The target here is ThiS, the small sulfur-carrier protein of thiamine biosynthesis, from a Chloroflexota bacterium. The binder is an antibody Fv, with a heavy chain (HC) and a light chain (LC), each numbered straight along the sequence shown.

Target: MDTVKIVLRDQEYEVKSGMTLRDALTKLGINRESVLATRQGELITDDEILRPGETIRLVAVISGG

Starting design: VH: QVQLVQSGAEVKKPGSSVKVSCKASGGSISESAISWVRQAPGQGLEWMGWIDPKYGKTNYAQKFQGRVIITADESSNTAYMELNSLKSEDTAVYYCAKAWKTIIAWDDRVIVTRLLIWGQGTMVTVSS VL: DIVLTQTPLSLPVSLGDQASISCRSSQSLLDSDGNNSLHWYLQKPGQSPKLLIYKASNRASGVPDRFSGSGSGTDFTLKISRVEAEDLGVYFCSQSTDTSTITFGAGTKLELK

All the structures are models, and every effect on binding reported here comes from a computed judgement of the interface, not from an experiment.

The starting design leans on its heavy chain, above all the long CDR-H3 loop. HC Ile103, Ala105 and Lys101 make backbone hydrogen bonds with target Glu12 and Glu14. Around them, HC Trp100 packs on target Asp10, Gln11 and Glu12, while HC Trp106 covers Thr3, Glu14, Val15 and Lys16. Charge pairs sit further out: HC Glu31 with target Arg9, HC Lys98 with Asp10, and LC Asp33 with Lys5. This design is the first reference, and each variant is judged against the best so far.

Which better describes the variant with HC threonine 102 to serine and HC isoleucine 104 to leucine, both in CDR-H3: a stronger predicted binder than the reference, or a weaker one? A much weaker one, so the reference stays. Before the edits, Thr102 packs on target Glu12 and Ile104 on Glu14. Afterwards the model gives no dependable placement for either new side chain, so the contacts can't explain why two such mild edits cost so much, or which matters more.

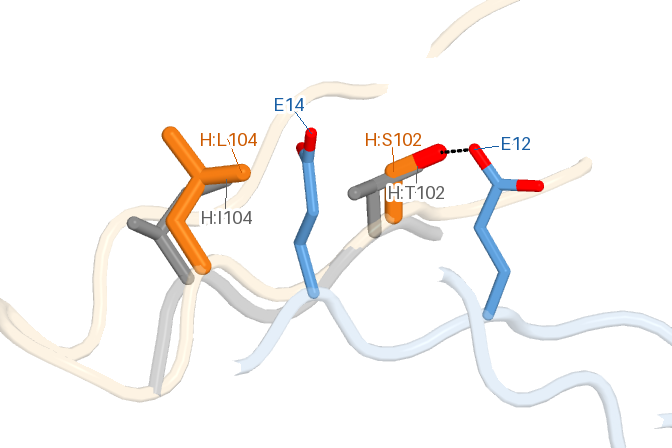
HC threonine 102 to serine and isoleucine 104 to leucine near target Glu12 and Glu14, with old side chains in gray, new ones in orange and target residues in blue. Only one of the repeated predictions is pictured each time, with dashes for its possible hydrogen bonds; the text goes by what most predictions agree on, which may be fewer bonds.

Could I trouble you to assess whether HC alanine 105 to valine with HC tryptophan 106 to tyrosine makes a better or a worse binder? A better one, by prediction, and it becomes the reference. Val105 keeps its backbone hydrogen bond with target Glu14 and now packs on Tyr13, Glu14, Val15 and Lys27. Tyr106 covers the same four residues as the tryptophan did and adds a hydrogen bond to Glu14. HC Trp100 loses its hydrogen bond to Glu12. The larger valine and the polar tyrosine hydroxyl probably both help, but the pair is tested only together.

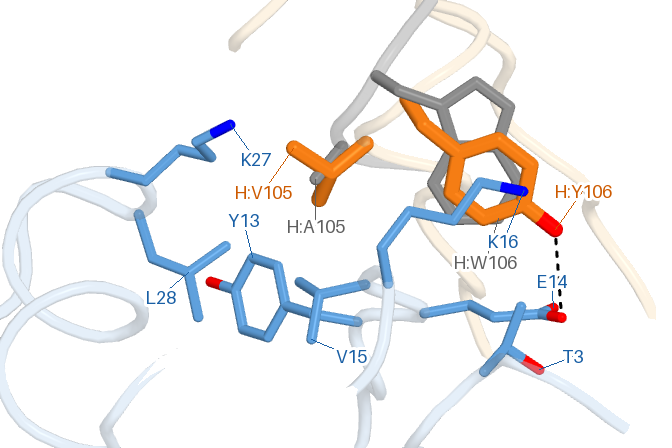
HC alanine 105 to valine and tryptophan 106 to tyrosine, with target Thr3, Tyr13, Glu14, Val15, Lys16, Lys27 and Leu28.

Consider HC isoleucine 103 to glycine together with LC asparagine 35 to arginine, in CDR-L1. Does the pair raise, lower or preserve predicted binding? It lowers it severely, and the reference stands. Ile103 packs on target Tyr13 and makes backbone hydrogen bonds with Glu12 and Glu14; LC Asn35 only grazes Lys5. Neither replacement has a trustworthy modelled position. Glycine has no side chain to fill isoleucine's place, which may be part of the cost, though the arginine edit can't be ruled out.

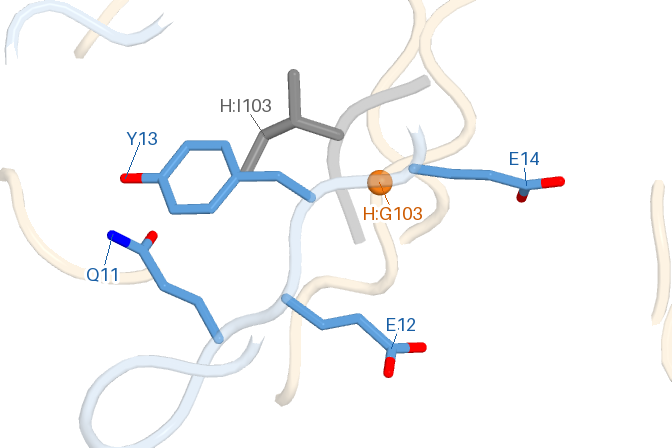
HC isoleucine 103 to glycine, laid onto the earlier design's pose, with target Gln11, Glu12, Tyr13 and Glu14.

Any predicted binding penalty from HC tyrosine 106 to glycine? Yes, a large one, and the edit is dropped. Tyr106 packs on target Thr3, Glu14, Val15 and Lys16 and hydrogen-bonds to Glu14. Gly106 holds no steady contact with the target, and neighbouring Val105 loses its packing on Tyr13. With a single edit, the loss traces to this position: the likely reason is simply that the aromatic side chain is gone.

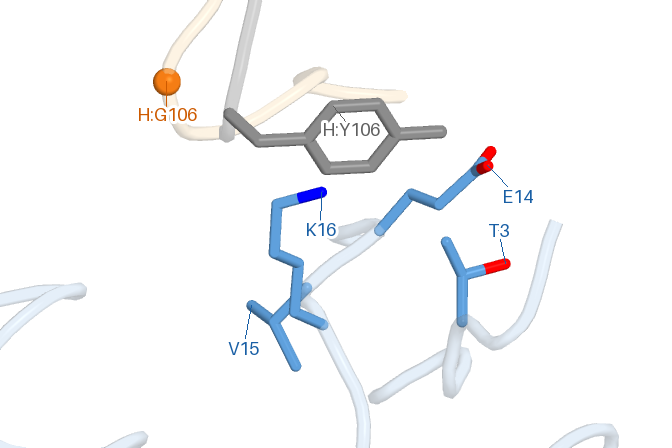
HC tyrosine 106 to glycine, with target Thr3, Glu14, Val15 and Lys16.

Which better describes the variant that combines HC tyrosine 55 to methionine, in CDR-H2, with HC tyrosine 106 to glycine: a stronger predicted binder or a weaker one? Much weaker, so nothing is carried forward. Tyr55 has only a marginal contact with target Tyr13, and Met55 has none that lasts. Position 106 again loses all its packing and its hydrogen bond to Glu14. Since that glycine is costly by itself, it probably accounts for much of the drop, and methionine 55 is left unjudged.

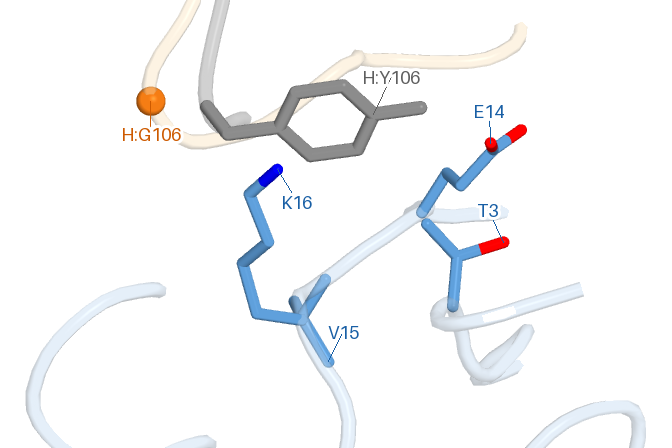
HC tyrosine 106 to glycine in the variant that also changes tyrosine 55, with target Thr3, Glu14, Val15 and Lys16.

Could I ask you to judge whether HC tryptophan 100 to arginine plus HC valine 105 to leucine gives a better or a worse binder? A far worse one, the prediction says, and the reference is unchanged. Trp100 packs on target Asp10, Gln11 and Glu12; Val105 packs on Tyr13, Glu14, Val15 and Lys27. The model can't settle either new side chain. Arginine could in principle suit the acidic residues here, but it gives up tryptophan's broad aromatic surface, a plausible though unproven reason for the loss.

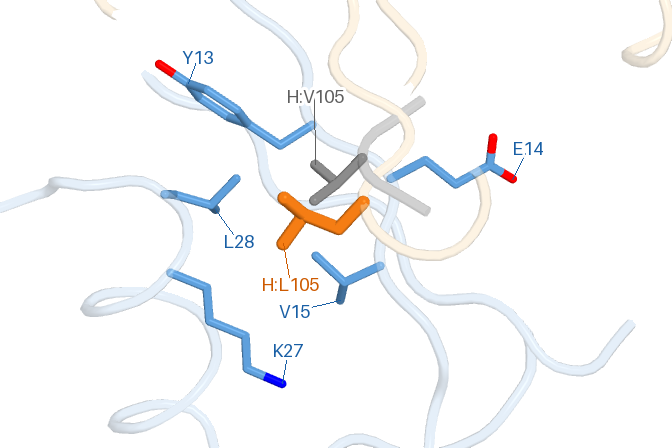
HC valine 105 to leucine, with target Tyr13, Glu14, Val15, Lys27 and Leu28.

Consider HC tyrosine 55 to arginine with HC lysine 101 to alanine. Does this raise, lower or preserve predicted binding? It raises it, and the variant becomes the new reference. Arg55 gains a hydrogen bond to target Gln11, where Tyr55 had only a slight touch on Tyr13. Ala101 gives up lysine's packing on Gln11 but keeps the backbone hydrogen bond with Glu12 and adds one with Asp10. HC Ile103 now packs on Gln11, while Trp100 no longer does. Perhaps the small alanine leaves room for that exchange; the two edits' shares can't be separated.

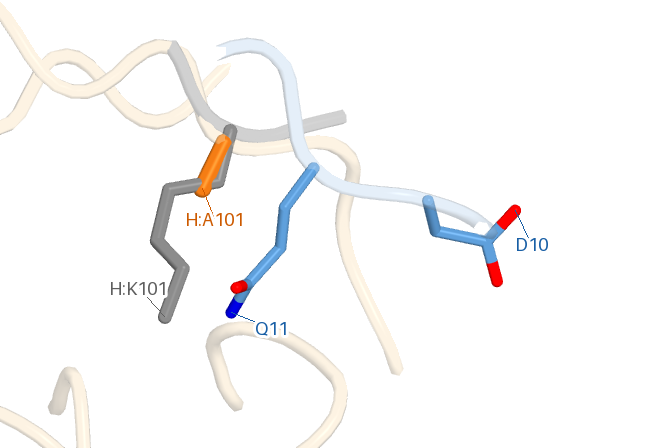
HC lysine 101 to alanine, with target Asp10 and Gln11.

Any predicted penalty from HC aspartate 52 to proline, in CDR-H2, with HC isoleucine 103 to glutamate? Yes, a clear one, and the reference holds. Asp52 had only a light contact with target Gln11, and Pro52 has none that is steady. Glu103 keeps its backbone hydrogen bonds and its packing on Tyr13 but loses Gln11. Arg55's hydrogen bond to Gln11 also goes, as does Glu31's packing on Arg9. A negative charge between target Glu12 and Glu14 is probably unwelcome, though proline may contribute.

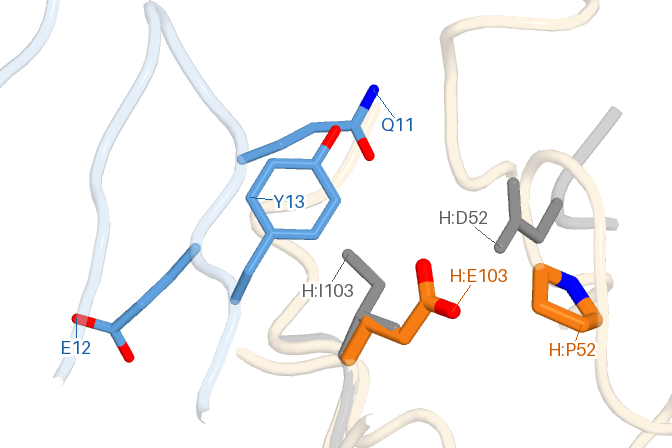
HC aspartate 52 to proline and isoleucine 103 to glutamate, with target Gln11, Glu12 and Tyr13.

Which better describes the variant with HC glutamate 31 to arginine, in CDR-H1, and HC arginine 55 to tyrosine: a stronger predicted binder than the reference, or a weaker one? A weaker one, so it is set aside. Glu31 forms a salt bridge with target Arg9, and its backbone hydrogen-bonds to Gln11. Arg31 instead places like charge beside Arg9, the likeliest source of trouble. Tyr55 gains packing on Tyr13 but loses arginine's hydrogen bond to Gln11, which HC Asp52 picks up. The pair leaves the blame shared.

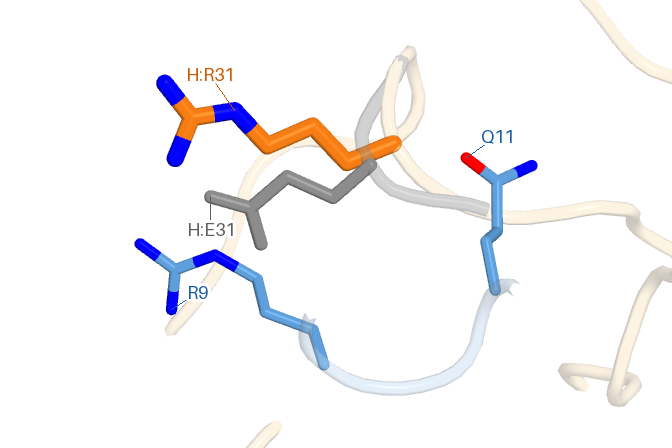
HC glutamate 31 to arginine, with target Arg9 and Gln11.

Would you say that HC lysine 54 to phenylalanine with HC arginine 55 to serine, both in CDR-H2, turns this into a better or a worse binder? A worse one, as modelled, and the reference remains. Phe54 does pack on target Tyr13 and Leu28, which Lys54 only brushes. But Ser55 makes no steady contact, and CDR-H3 gives ground: Ile103 loses Gln11, Ile104 loses Glu14 and Val105 loses Tyr13. The new aromatic packing seems not to repay those losses.

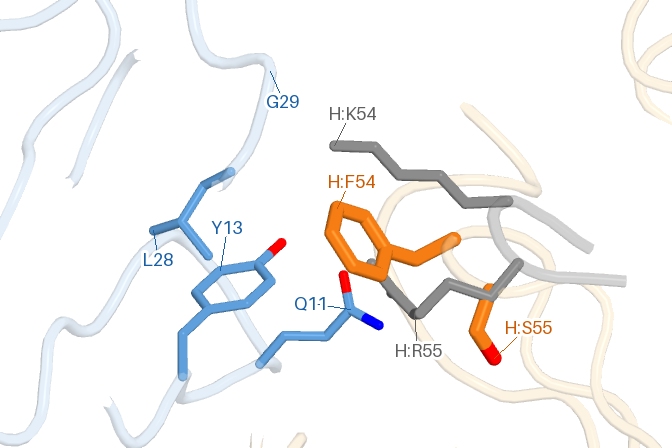
HC lysine 54 to phenylalanine and arginine 55 to serine, with target Gln11, Tyr13, Leu28 and Gly29.

Consider HC isoleucine 103 to asparagine on its own. Does it raise, lower or preserve predicted binding? It lowers it sharply, and the reference is kept. Asn103 retains the backbone hydrogen bonds with target Glu12 and Glu14 and the packing on Tyr13, and even hydrogen-bonds to Gln11. What it lacks is isoleucine's packing on Gln11. The inference is that greasy bulk matters more here than one extra polar contact.

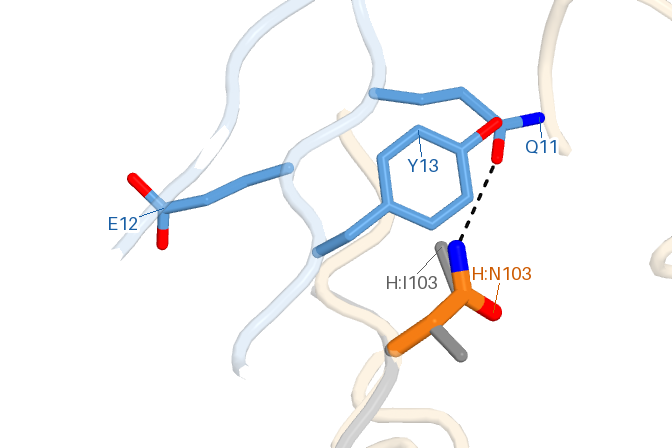
HC isoleucine 103 to asparagine, with target Gln11, Glu12 and Tyr13.

Any binding penalty expected from HC isoleucine 103 to valine with HC isoleucine 104 to threonine? Yes, a heavy one, and the reference is unmoved. Val103 keeps the backbone hydrogen bonds and Tyr13 but not the packing on target Gln11. Thr104 hardly reaches Glu14, where Ile104 packs. The hydrogen bonds from Arg55 to Gln11 and from Tyr106 to Glu14 disappear too. Both replacements are smaller than isoleucine, which may explain the thinner contact, but not which edit costs more.

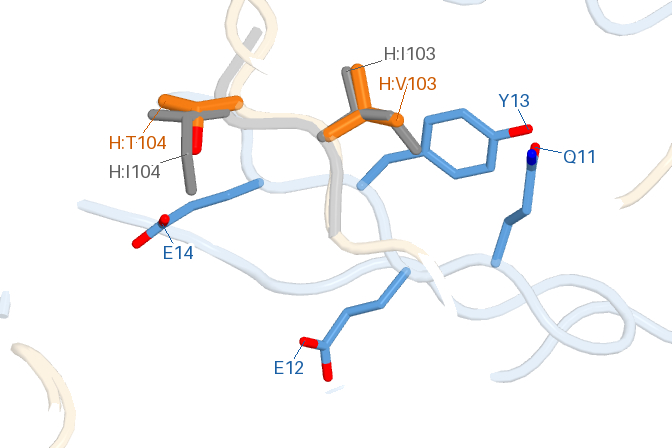
HC isoleucine 103 to valine and isoleucine 104 to threonine, with target Gln11, Glu12, Tyr13 and Glu14.

Which better describes the variant with HC threonine 102 to glycine and HC leucine 116 to threonine, at the far end of CDR-H3: a stronger predicted binder or a weaker one? Weaker, and the reference stays put. Thr102 hydrogen-bonds to target Glu12; Gly102, with no side chain, merely skims it. Thr116 trades leucine's packing on Asp10 for a hydrogen bond, and HC Lys98 loses its own packing on Asp10. Either edit, or both, could be responsible.

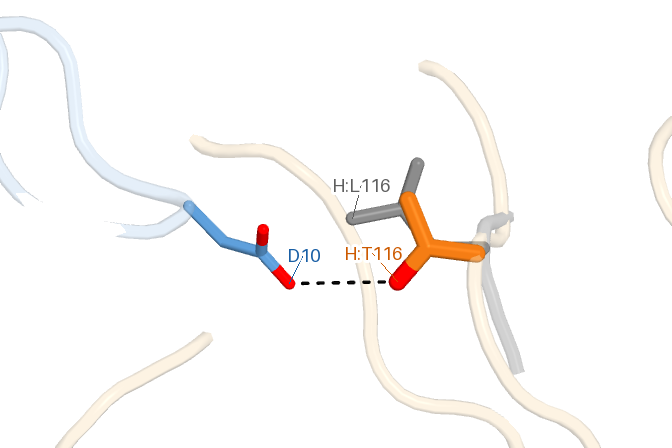
HC leucine 116 to threonine, with target Asp10.

Does HC tryptophan 100 to leucine, made alone, look like a step to a better or a worse binder? A far worse one, according to the prediction, so tryptophan stays. Trp100 packs on target Val7, Asp10 and Glu12; Leu100 still meets the two acids but misses Val7, and HC Glu31 loses its packing on Arg9. Leucine is hydrophobic too, so the likely shortfall is size and aromatic surface.

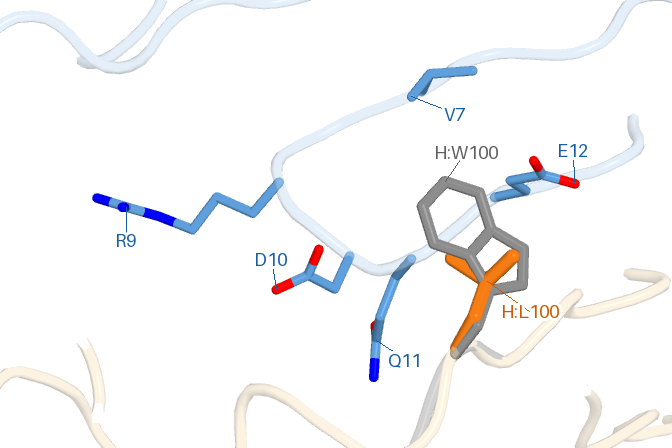
HC tryptophan 100 to leucine, with target Val7, Arg9, Asp10, Gln11 and Glu12.

Consider HC lysine 54 to tyrosine with HC leucine 116 to lysine. Is predicted binding raised, lowered or preserved? Lowered, and the reference carries on. On paper the contacts improve: Tyr54 hydrogen-bonds to the backbone of target Leu28 and Gly29, and Lys116 adds a salt bridge to Asp10 while still packing on it. Nothing in these contacts explains the drop.

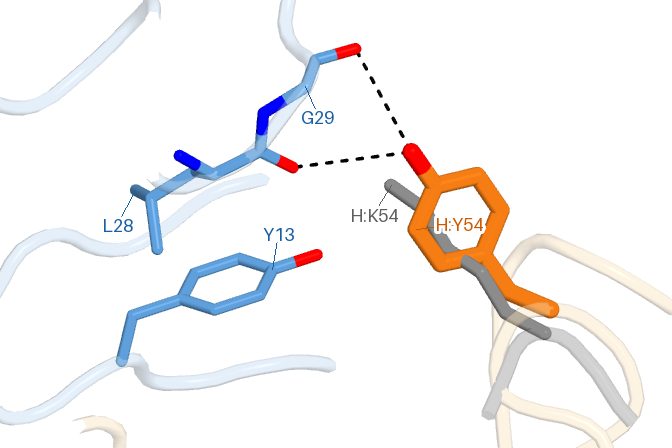
HC lysine 54 to tyrosine, with target Tyr13, Leu28 and Gly29.

Any predicted penalty from HC threonine 102 to arginine? None; it's a bonus, and this variant becomes the reference. Thr102 made a hydrogen bond to target Glu12. Arg102 packs on Glu12 instead and forms a salt bridge with Glu14. HC Trp100 regains a hydrogen bond to Glu12, and LC Asp33 now packs on Lys5, though it also sits near the like charge of Glu12. A long, positive side chain between two acids is the probable reason.

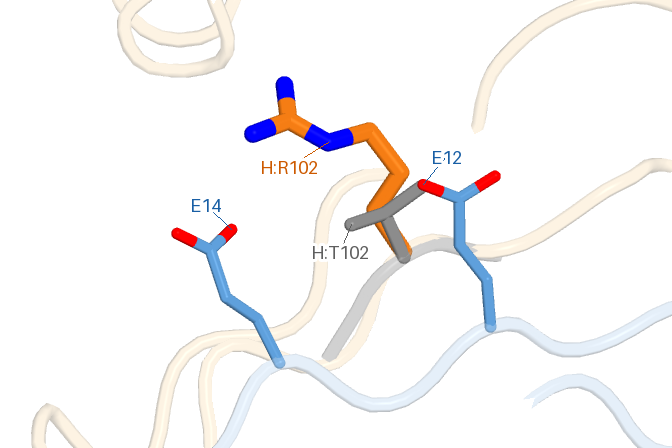
HC threonine 102 to arginine, with target Glu12 and Glu14.

That last variant is the overall best, predicted to bind far better than the starting design. It carries five heavy-chain edits: arginine 55, alanine 101, arginine 102, valine 105 and tyrosine 106.

Final design: VH: QVQLVQSGAEVKKPGSSVKVSCKASGGSISESAISWVRQAPGQGLEWMGWIDPKRGKTNYAQKFQGRVIITADESSNTAYMELNSLKSEDTAVYYCAKAWARIIVYDDRVIVTRLLIWGQGTMVTVSS VL: DIVLTQTPLSLPVSLGDQASISCRSSQSLLDSDGNNSLHWYLQKPGQSPKLLIYKASNRASGVPDRFSGSGSGTDFTLKISRVEAEDLGVYFCSQSTDTSTITFGAGTKLELK

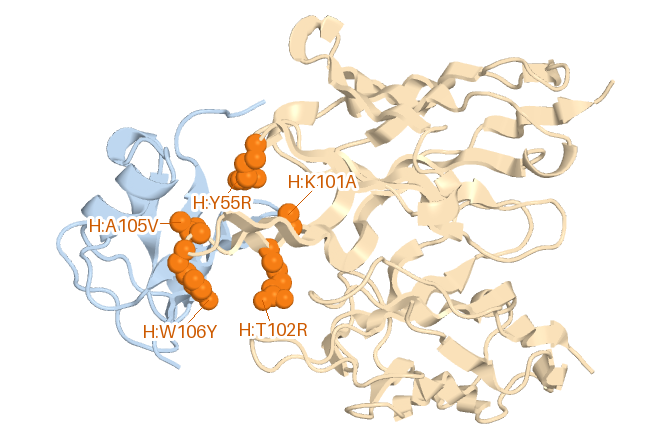
The whole final complex, target in pale blue and binder in pale orange, with side chains that differ from the start shown as orange spheres.

What does this target want from a binder? The predictions favor a CDR-H3 that keeps its backbone hydrogen bonds with target Asp10, Glu12 and Glu14 and surrounds them with well-chosen side chains. The firmest lessons come from edits made alone. HC position 100 wants tryptophan's large aromatic surface, as leucine falls far short. Position 103 wants isoleucine: asparagine keeps the backbone bonds and still fails badly, and no replacement tried there does well. Position 106 needs an aromatic, since glycine is very costly. Tyrosine is favored over tryptophan there, though that gain arrived together with valine 105. Position 102 rewards arginine, which answers the acids Glu12 and Glu14.

Other lessons are softer, because the edits came in pairs. Glutamate 31 suits Arg9, and a positive charge there looks unwise. Arginine 55 with alanine 101 is favored as a pair. Isoleucine 104 and leucine 116 are best left alone on present evidence, as is lysine 54, where aromatic replacements gained contacts but not predicted binding. HC Lys98 facing Asp10 and LC Asp33 facing Lys5 make sensible charge pairs, though neither was varied.

What to avoid, then, is shrinking the side chains at the core of CDR-H3, setting like charges against each other, and assuming that an added hydrogen bond or salt bridge will make up for lost packing.